# A nanobody against a DUF2171 domain-containing protein

An asparagine stood out in the binding site of this target, a DUF2171 domain-containing protein from Hyphomicrobiales. Its side chain hydrogen-bonded to the backbone of both CDR1 and CDR3 of the starting nanobody. All structures and binding effects described here were computed, and experiments might tell a different story.

Target sequence: MTMTLRNLHLPISHRMLVLDARGNRVGRVDGLAEGNEIRLTRDDSPDGVHHYIPLDWVAEIGRSVHLNKCCTEIYRDRA

Starting nanobody: QVQLQESGGGLVQAGGSLRLSCAASGTDFRRYIFGWYRQAPGKERELVAGILGGSYTIYADSVKSRFTISRDNAKNTVYLQMNSLKPEDTAVYYCAALLVGYDSPAYWGQGTQVTVSS

Co-folded model of the target and the binder:
């Protein structure tokens, strides 16, 4: 199911794949979180907790969410 | 918190263009999702266009290819370029700053009138 905020229909769905700038798998969408972040499922978590991606990193949304940041930048901020 | 001030509305003939501006003051401008909404008399307020913190944009079907939303993070300003205007576009246009949260709060500007004459 897609997510809607004040009638703004975001084409981001639960378990949708999230890819970094090089096309590498970052994780899957768990939901949108406070502060306008994507919460990732724990499936790909290196430490068993949810990781978060700011929406301002989103470059494109198609069948997957595509980021404009590389994976090392993504997990370095949370590690 | 964010405070929003719209400008750029007015009277224009059909086929014309207008550019709306939404100046935002406050912290963390890049984290907000911004939307332009409009409300014609007797109708419900409707989404016109939205922009995420990056470059991803969303448009209502009725305005696709004619309207362009953009943001300038350095100037804390959101724009709506409206081309090929039609009388059906006549409405008060509102800028909104959107957060995902417990009650999904939204911060609204005061609105700017756009009137398109035939």
């Amino acid at each position: 199911m897609t997510m809607t905020l004040r009638n703004l229909h975001l084409p981001i769905s639960h378990r949708m794949l999230v890819l970094d700038a090089r096309g590498n798998r970052v994780g899957r969408v768990d939901g949108l979180a406070e502060g306008n972040e994507i919460r990732l499922t724990r499936d790909d978590s290196p430490d068993g907790v949810h990781h978060y991606i700011p929406l301002d990193w989103v470059a494109e949304i198609g069948r997957s969410v595509h980021l404009n940041k590389c994976c090392t930048e993504i997990y370095r901020d949370r590690a | 918190q964010v405070q929003l001030q719209e400008s750029g509305g007015g009277l224009v003939q059909a086929g014309g263009s207008l550019r709306l501006s939404c100046a935002a003051s406050g912290t963390d401008f890049r984290r907000y999702i911004f939307g332009w909404y409009r409300q014609a008399p007797g109708k419900e307020r409707e989404l016109v266009a939205g922009i995420l913190g990056g470059s991803y944009t969303i448009y209502a079907d009725s305005v696709k290819s004619r309207f362009t939303i953009s943001r300038d993070n350095a100037k804390n300003t959101v724009y709506l370029q409206m081309n090929s205007l039609k009388p059906e576009d006549t409405a008060v246009y509102y800028c909104a700053a959107l957060l995902v949260g417990y009650d999904s709060p939204a911060y609204w500007g005061q609105g700017t009138q756009v009137t398109v004459s035939s």

Residues were numbered sequentially along each chain, with no antibody numbering scheme, which made that asparagine Asn36. The target also offered a hydrophobic surface that included Leu5, Leu8, Leu10, Leu32, Leu55 and Val58, along with charged groups such as Arg6, Glu37 and Asp56. The binder met this site with all three CDR loops and with its framework residues Tyr37 and Leu47. Each variant was made from the best design so far and compared with it.

## CDR1 and the surface around target Asn36

The first mutation, I33F, replaced a CDR1 isoleucine that rested against target Asn36 and Leu55. Predicted binding suffered badly. The variant could not be placed on the target with confidence, so it offered no new contacts to examine. A rigid aromatic ring was probably too large for the space the isoleucine had filled.

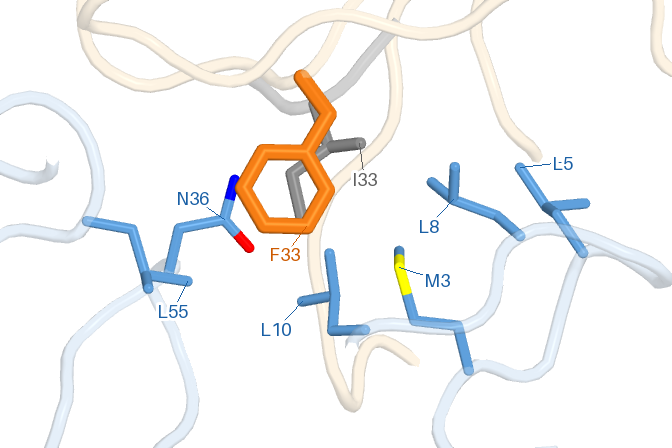
The I33F mutation, with the old side chain in gray, the new one in orange, and target residues including Leu8, Asn36 and Leu55 in blue. Here and below, any dashes link polar atoms that lie close in one sampled model; the description keeps to bonds found in a majority of the models.

R31K changed a CDR1 arginine that formed a salt bridge with target Glu37, lay against Pro54 and hydrogen-bonded through its backbone to Asn36. In this variant, the binder's modelled hold on the target was essentially unchanged, and arginine stayed. Lysine kept only the backbone bond, which suggested that the salt bridge and the proline contact added little.

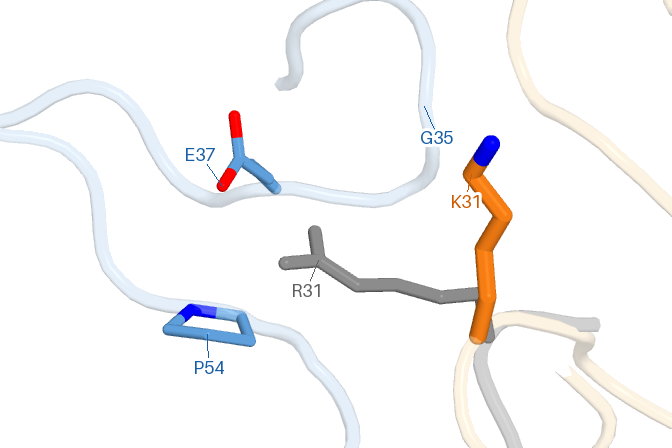
The R31K mutation beside target Gly35, Glu37 and Pro54.

Next door, R30H replaced the arginine that paired with target Asp56. Put simply, the binder was predicted to stick about as before, and the mutation was not kept. Histidine only grazed the aspartate. Exposed charge pairs compete with water, which may explain why this one was so cheaply lost.

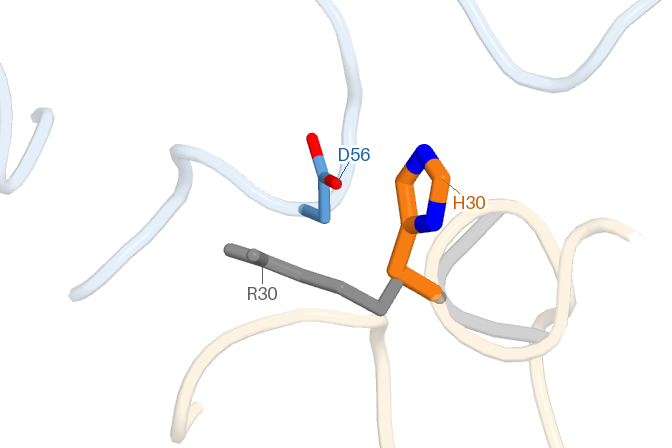
The R30H mutation beside target Asp56.

I33M put a flexible, unbranched side chain in place of the isoleucine touching target Asn36 and Leu55. With the binder carrying methionine, its affinity was expected to fall, and the starting design remained the best so far. No reliable binding arrangement emerged. The loss was milder than with phenylalanine, but hydrophobicity alone seemed insufficient without isoleucine's compact shape.

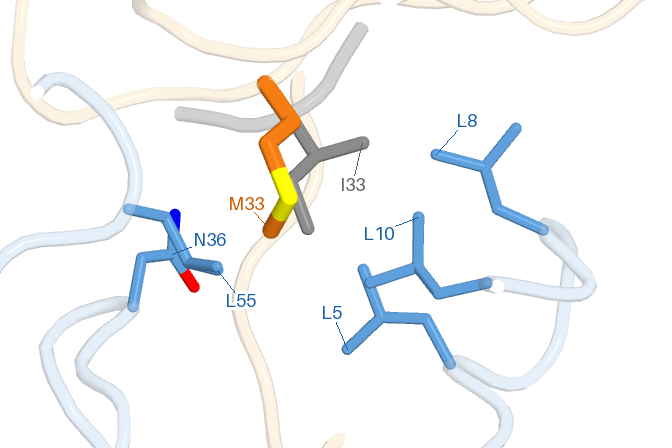
The I33M mutation among target Leu5, Leu8, Leu10, Asn36 and Leu55.

## The CDR2 turn and the base of CDR1

S55K lengthened a CDR2 serine that just brushed target Val58 and Ala59. When assessed, the variant outperformed the starting design in predicted binding, and Lys55 was carried forward. The lysine made only glancing contact with target Val58, while binder Ile33 lost its packing against target Leu55, so the contacts did not explain the gain. Longer-range attraction to the target's acidic Asp56 or Glu60 was one possibility.

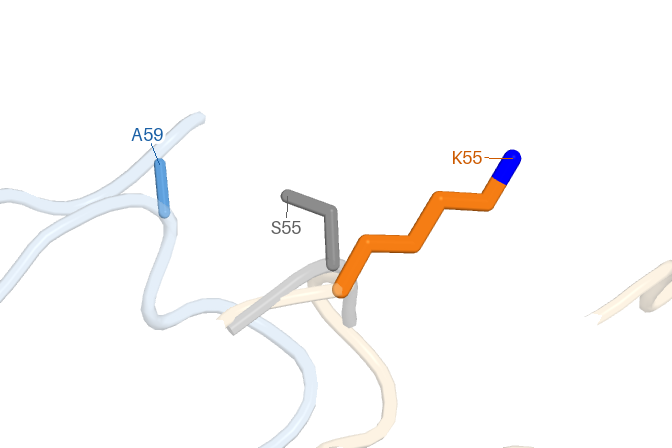
The S55K mutation beside target Ala59.

In the same turn, G53V added a branched side chain to a glycine that lightly touched target Asp56. Computed binding deteriorated sharply, and no dependable model of the complex was obtained. Glycine needs little room and allows backbone angles that valine resists, so crowding or distortion of the turn could have been responsible.

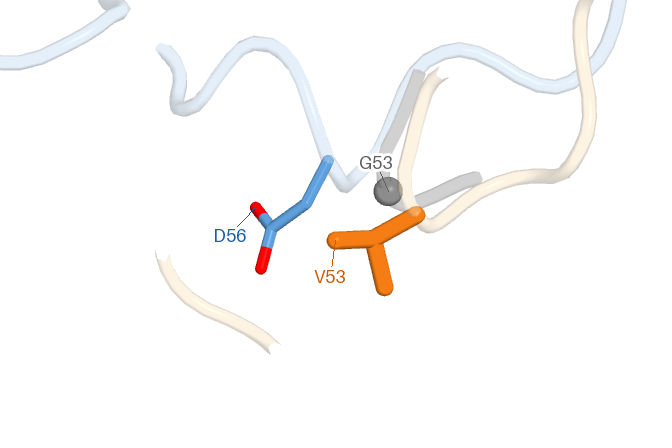
The G53V mutation beside target Asp56.

F34S removed a ring at the base of CDR1 that had only marginal contact with target Leu8. The variant's predicted grip was weaker, and the serine made no consistent contact with the target.

Elsewhere, binder Ile33 traded target Asn36 for Leu8, binder Tyr37 gained a hydrogen bond to the backbone of target Leu5, and binder Arg71 formed a salt bridge with target Asp56. The salt bridge from binder Arg31 to target Glu37 disappeared, as did the backbone bond between binder Gly54 and target Asp56. Such scattered changes suggested that the phenylalanine supported the binder's own structure.

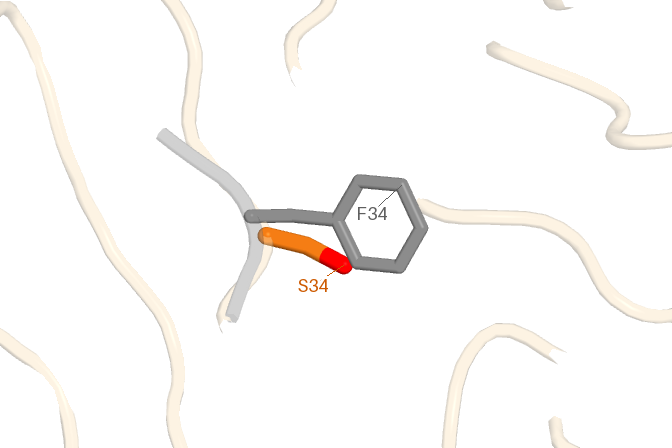
The F34S mutation, with no target residue near enough to be drawn.

## CDR2 and CDR3 against the leucine-rich stretch

L98W enlarged a CDR3 leucine that nestled against target Leu5 and Arg6 while its backbone hydrogen-bonded to Asn36. In short, tryptophan was predicted to make the binder stick far less tightly. The complex had no trustworthy geometry, perhaps because the bulky indole kept the loop from lying close to the target.

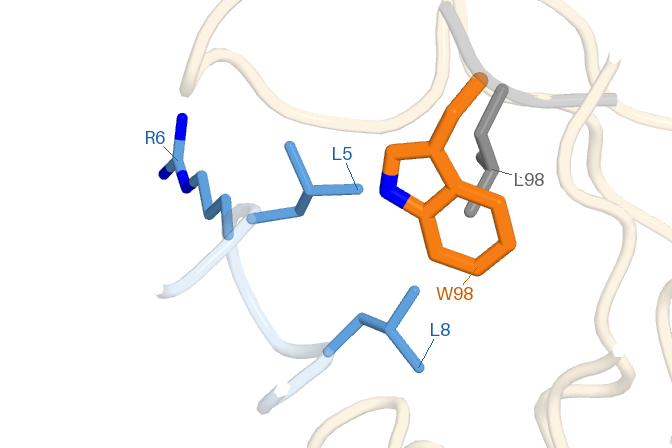
The L98W mutation beside target Leu5, Arg6 and Leu8.

In CDR2, L52F replaced a leucine that contacted target Leu10 and Val58. With phenylalanine there, affinity was expected to drop steeply. The binder's position became uncertain. A flat, wider ring probably could not fit against these aliphatic side chains as leucine had.

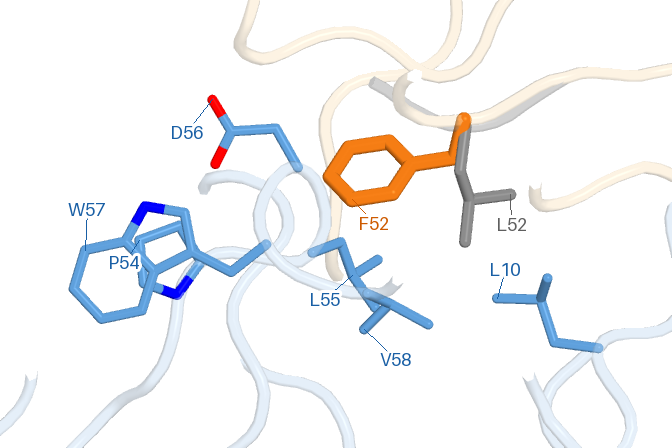
The L52F variant laid onto the earlier design's pose, with target residues including Leu10, Leu55 and Val58.

I58F introduced the same ring farther along CDR2, where isoleucine leaned on target Leu8 and Leu10. On assessment, the variant fell far short of the best design so far in modelled binding. It found no convincing placement, which suggested that this patch was also too closely fitted to accept more bulk.

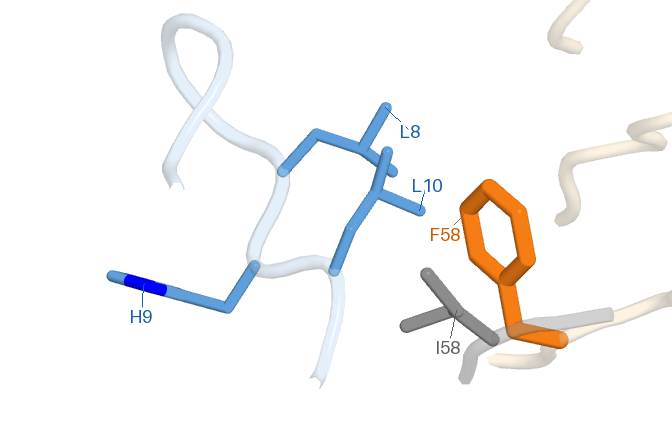
The I58F mutation beside target Leu8, His9 and Leu10.

L98N put a polar residue of similar size in place of the CDR3 leucine that touched target Leu5 and Arg6 and bonded to Asn36. Binding suffered heavily in the prediction, and the resulting complex was too uncertain to interpret. Burying an amide against a leucine is costly unless it finds hydrogen-bond partners. Taken with L98W, this implied that the position needed both moderate size and a nonpolar surface.

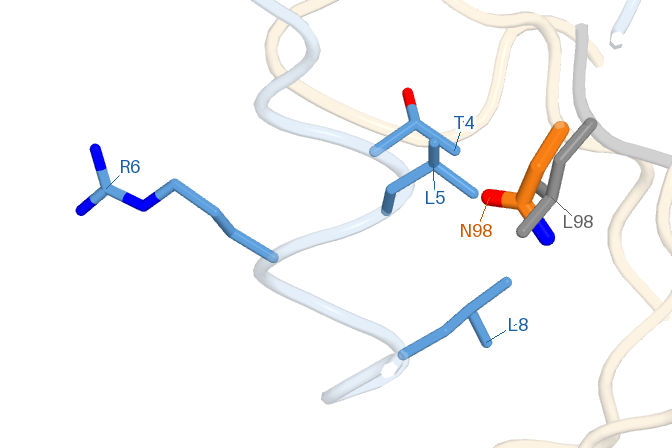
The L98N mutation beside target Thr4, Leu5, Arg6 and Leu8.

L52Y exchanged the CDR2 leucine next to target Leu10 and Val58 for tyrosine. In this variant, the computed hold on the target was much weaker. The binder sat in a different orientation, with the tyrosine touching target Leu10 but no longer Val58. Since phenylalanine had also fared poorly, the ring was a likelier cause than the hydroxyl group.

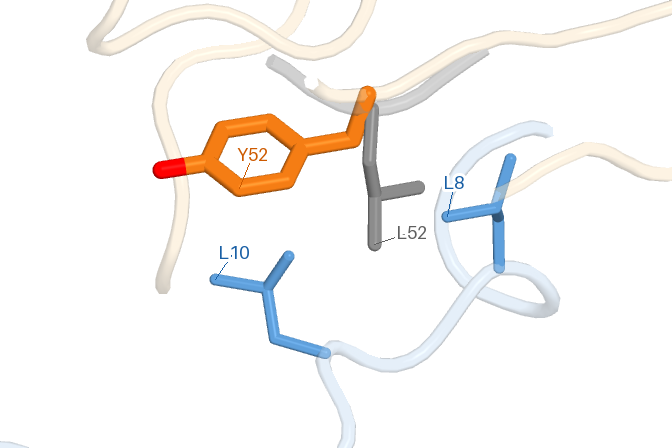
The L52Y mutation, with the old binder laid onto the new pose beside target Leu8 and Leu10.

## The center and edges of the site

I33N placed an amide at the CDR1 position that, in the best design so far, packed against target Asn36. Simply stated, the binder was predicted to cling much less tightly. No well-defined complex formed in the model. Although two asparagines can hydrogen-bond, the target leucines surrounding this position probably favored a nonpolar occupant.

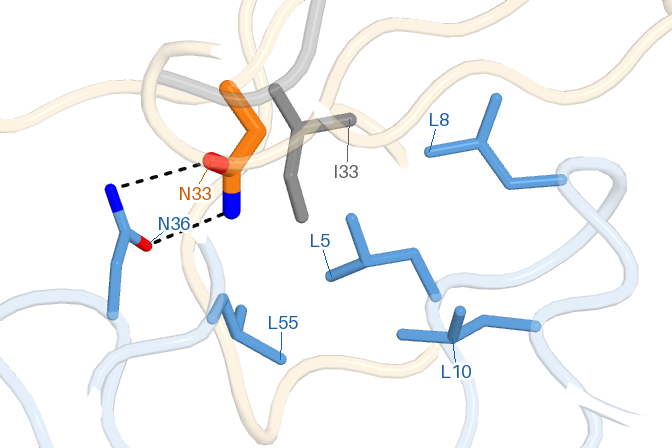
The I33N mutation among target Leu5, Leu8, Leu10, Asn36 and Leu55.

Y56V shrank a CDR2 tyrosine that lay across target Pro11, Glu60 and Ile61. With the binder carrying valine, affinity was expected to hold roughly steady, and tyrosine was retained. Valine still reached target Glu60 and Ile61, while binder Ile58 shifted from target Leu10 to Pro11.

Binder Arg31 and Ile33 also picked up packing against target Gly35 and Leu55, respectively. Against that, binder Gly54 lost its backbone bond to target Asp56, and binder Val100 lost contact with target Glu34. The gains and losses may have cancelled out.

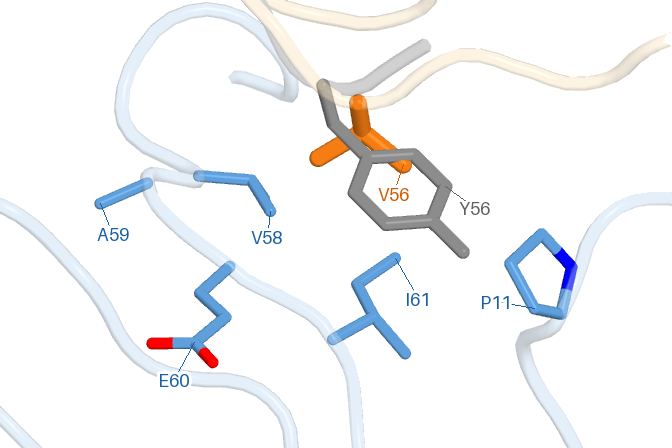
The Y56V mutation with target Pro11, Val58, Ala59, Glu60 and Ile61.

V100A trimmed a CDR3 valine that touched target Leu32, Ala33 and Glu34, and whose backbone hydrogen-bonded to the Gly35 backbone and to Asn36. Once assessed, the variant surpassed the best design so far in predicted binding, and Ala100 was carried forward alongside Lys55. Alanine packed only against target Leu32 but preserved the backbone bonds. Binder Arg31 gained contact with target Gly35, and binder Ile33 regained target Leu55. The smaller side chain may have let the loops settle more comfortably around target Asn36.

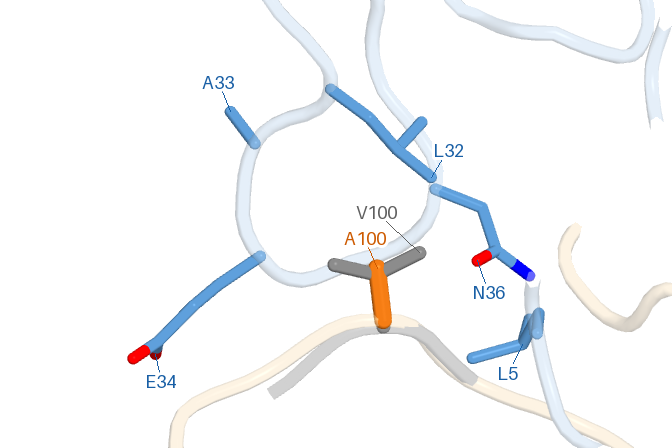
The V100A mutation with target Leu5, Leu32, Ala33, Glu34 and Asn36.

I33R brought a long, charged side chain to the CDR1 position that rested on target Asn36 and Leu55. Modelled binding worsened greatly, and the binder could not be positioned reliably. Arginine probably combined excess size with the cost of burying a charge among leucines, in keeping with the other replacements at this position.

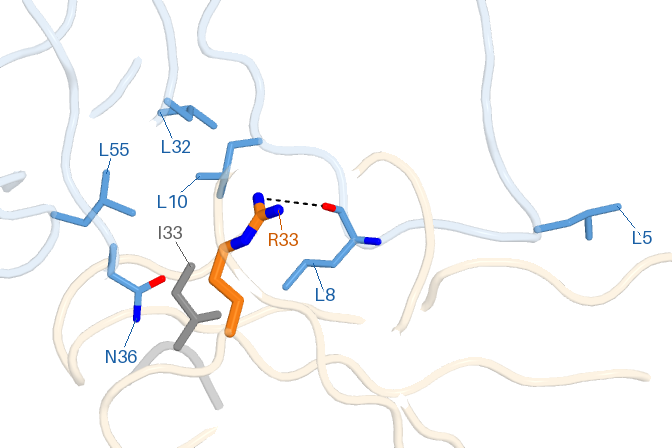
The I33R mutation among target Leu5, Leu8, Leu10, Leu32, Asn36 and Leu55.

R31N shortened the CDR1 arginine, which now lay against target Gly35 and still bonded through its backbone to Asn36. The variant's predicted hold was far weaker, and no credible bound arrangement was found. The earlier contacts did not fully explain this, since asparagine could supply the same backbone bond. Lysine had been tolerated, though in the starting design, so length, positive charge or both may have mattered.

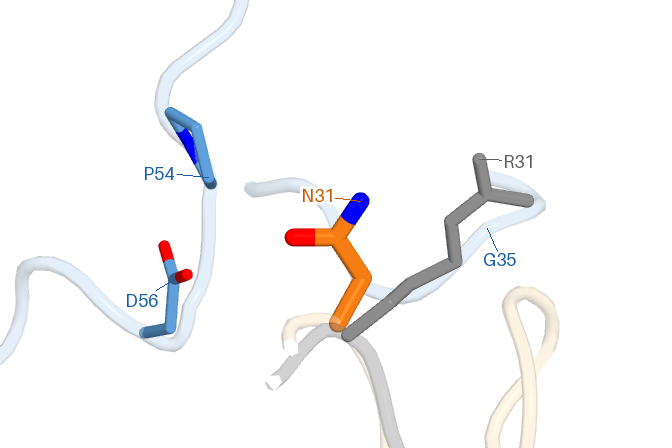
The R31N variant laid onto the earlier design's pose, with target Gly35, Pro54 and Asp56.

## The interface as a whole

The best design overall carried S55K and V100A. Its predicted binding was far better than that of the starting nanobody, although confidence in the modelled interface was only moderate.

Final nanobody: QVQLQESGGGLVQAGGSLRLSCAASGTDFRRYIFGWYRQAPGKERELVAGILGGKYTIYADSVKSRFTISRDNAKNTVYLQMNSLKPEDTAVYYCAALLAGYDSPAYWGQGTQVTVSS

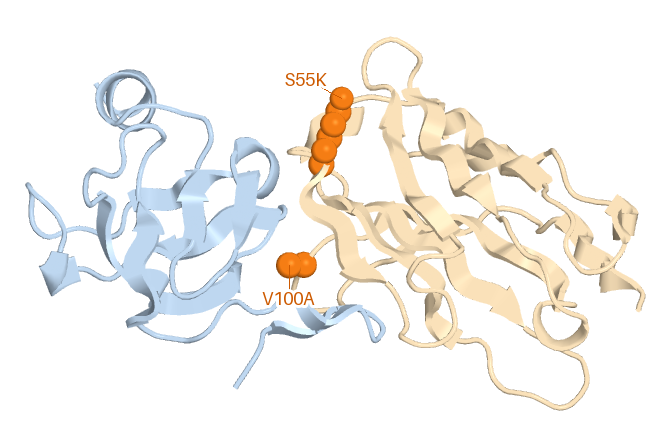
The final complex, with the target in pale blue, the binder in pale orange, and the S55K and V100A side chains as orange spheres.

The predictions favored a binder that met the target's leucine-rich surface with medium-sized aliphatic side chains at Ile33, Leu52, Ile58 and Leu98. Around target Asn36, the favored design kept backbone hydrogen bonds from binder positions 31, 98 and 100, with a long, basic side chain at 31 and a small alanine at 100. In the binder, lysine was also preferred to serine at 55, and Gly53 and Phe34 were worth keeping despite their scant contact, probably for structural reasons. Positions 30 and 56 each tolerated the one replacement tried.

The changes to avoid in the binder, according to these predictions, were aromatic rings at 33, 52, 58 or 98, polar side chains at 33 or 98, methionine at 33, and asparagine at 31. This target appeared to reward a close, nonpolar fit that left the binder's backbone free to reach its asparagine.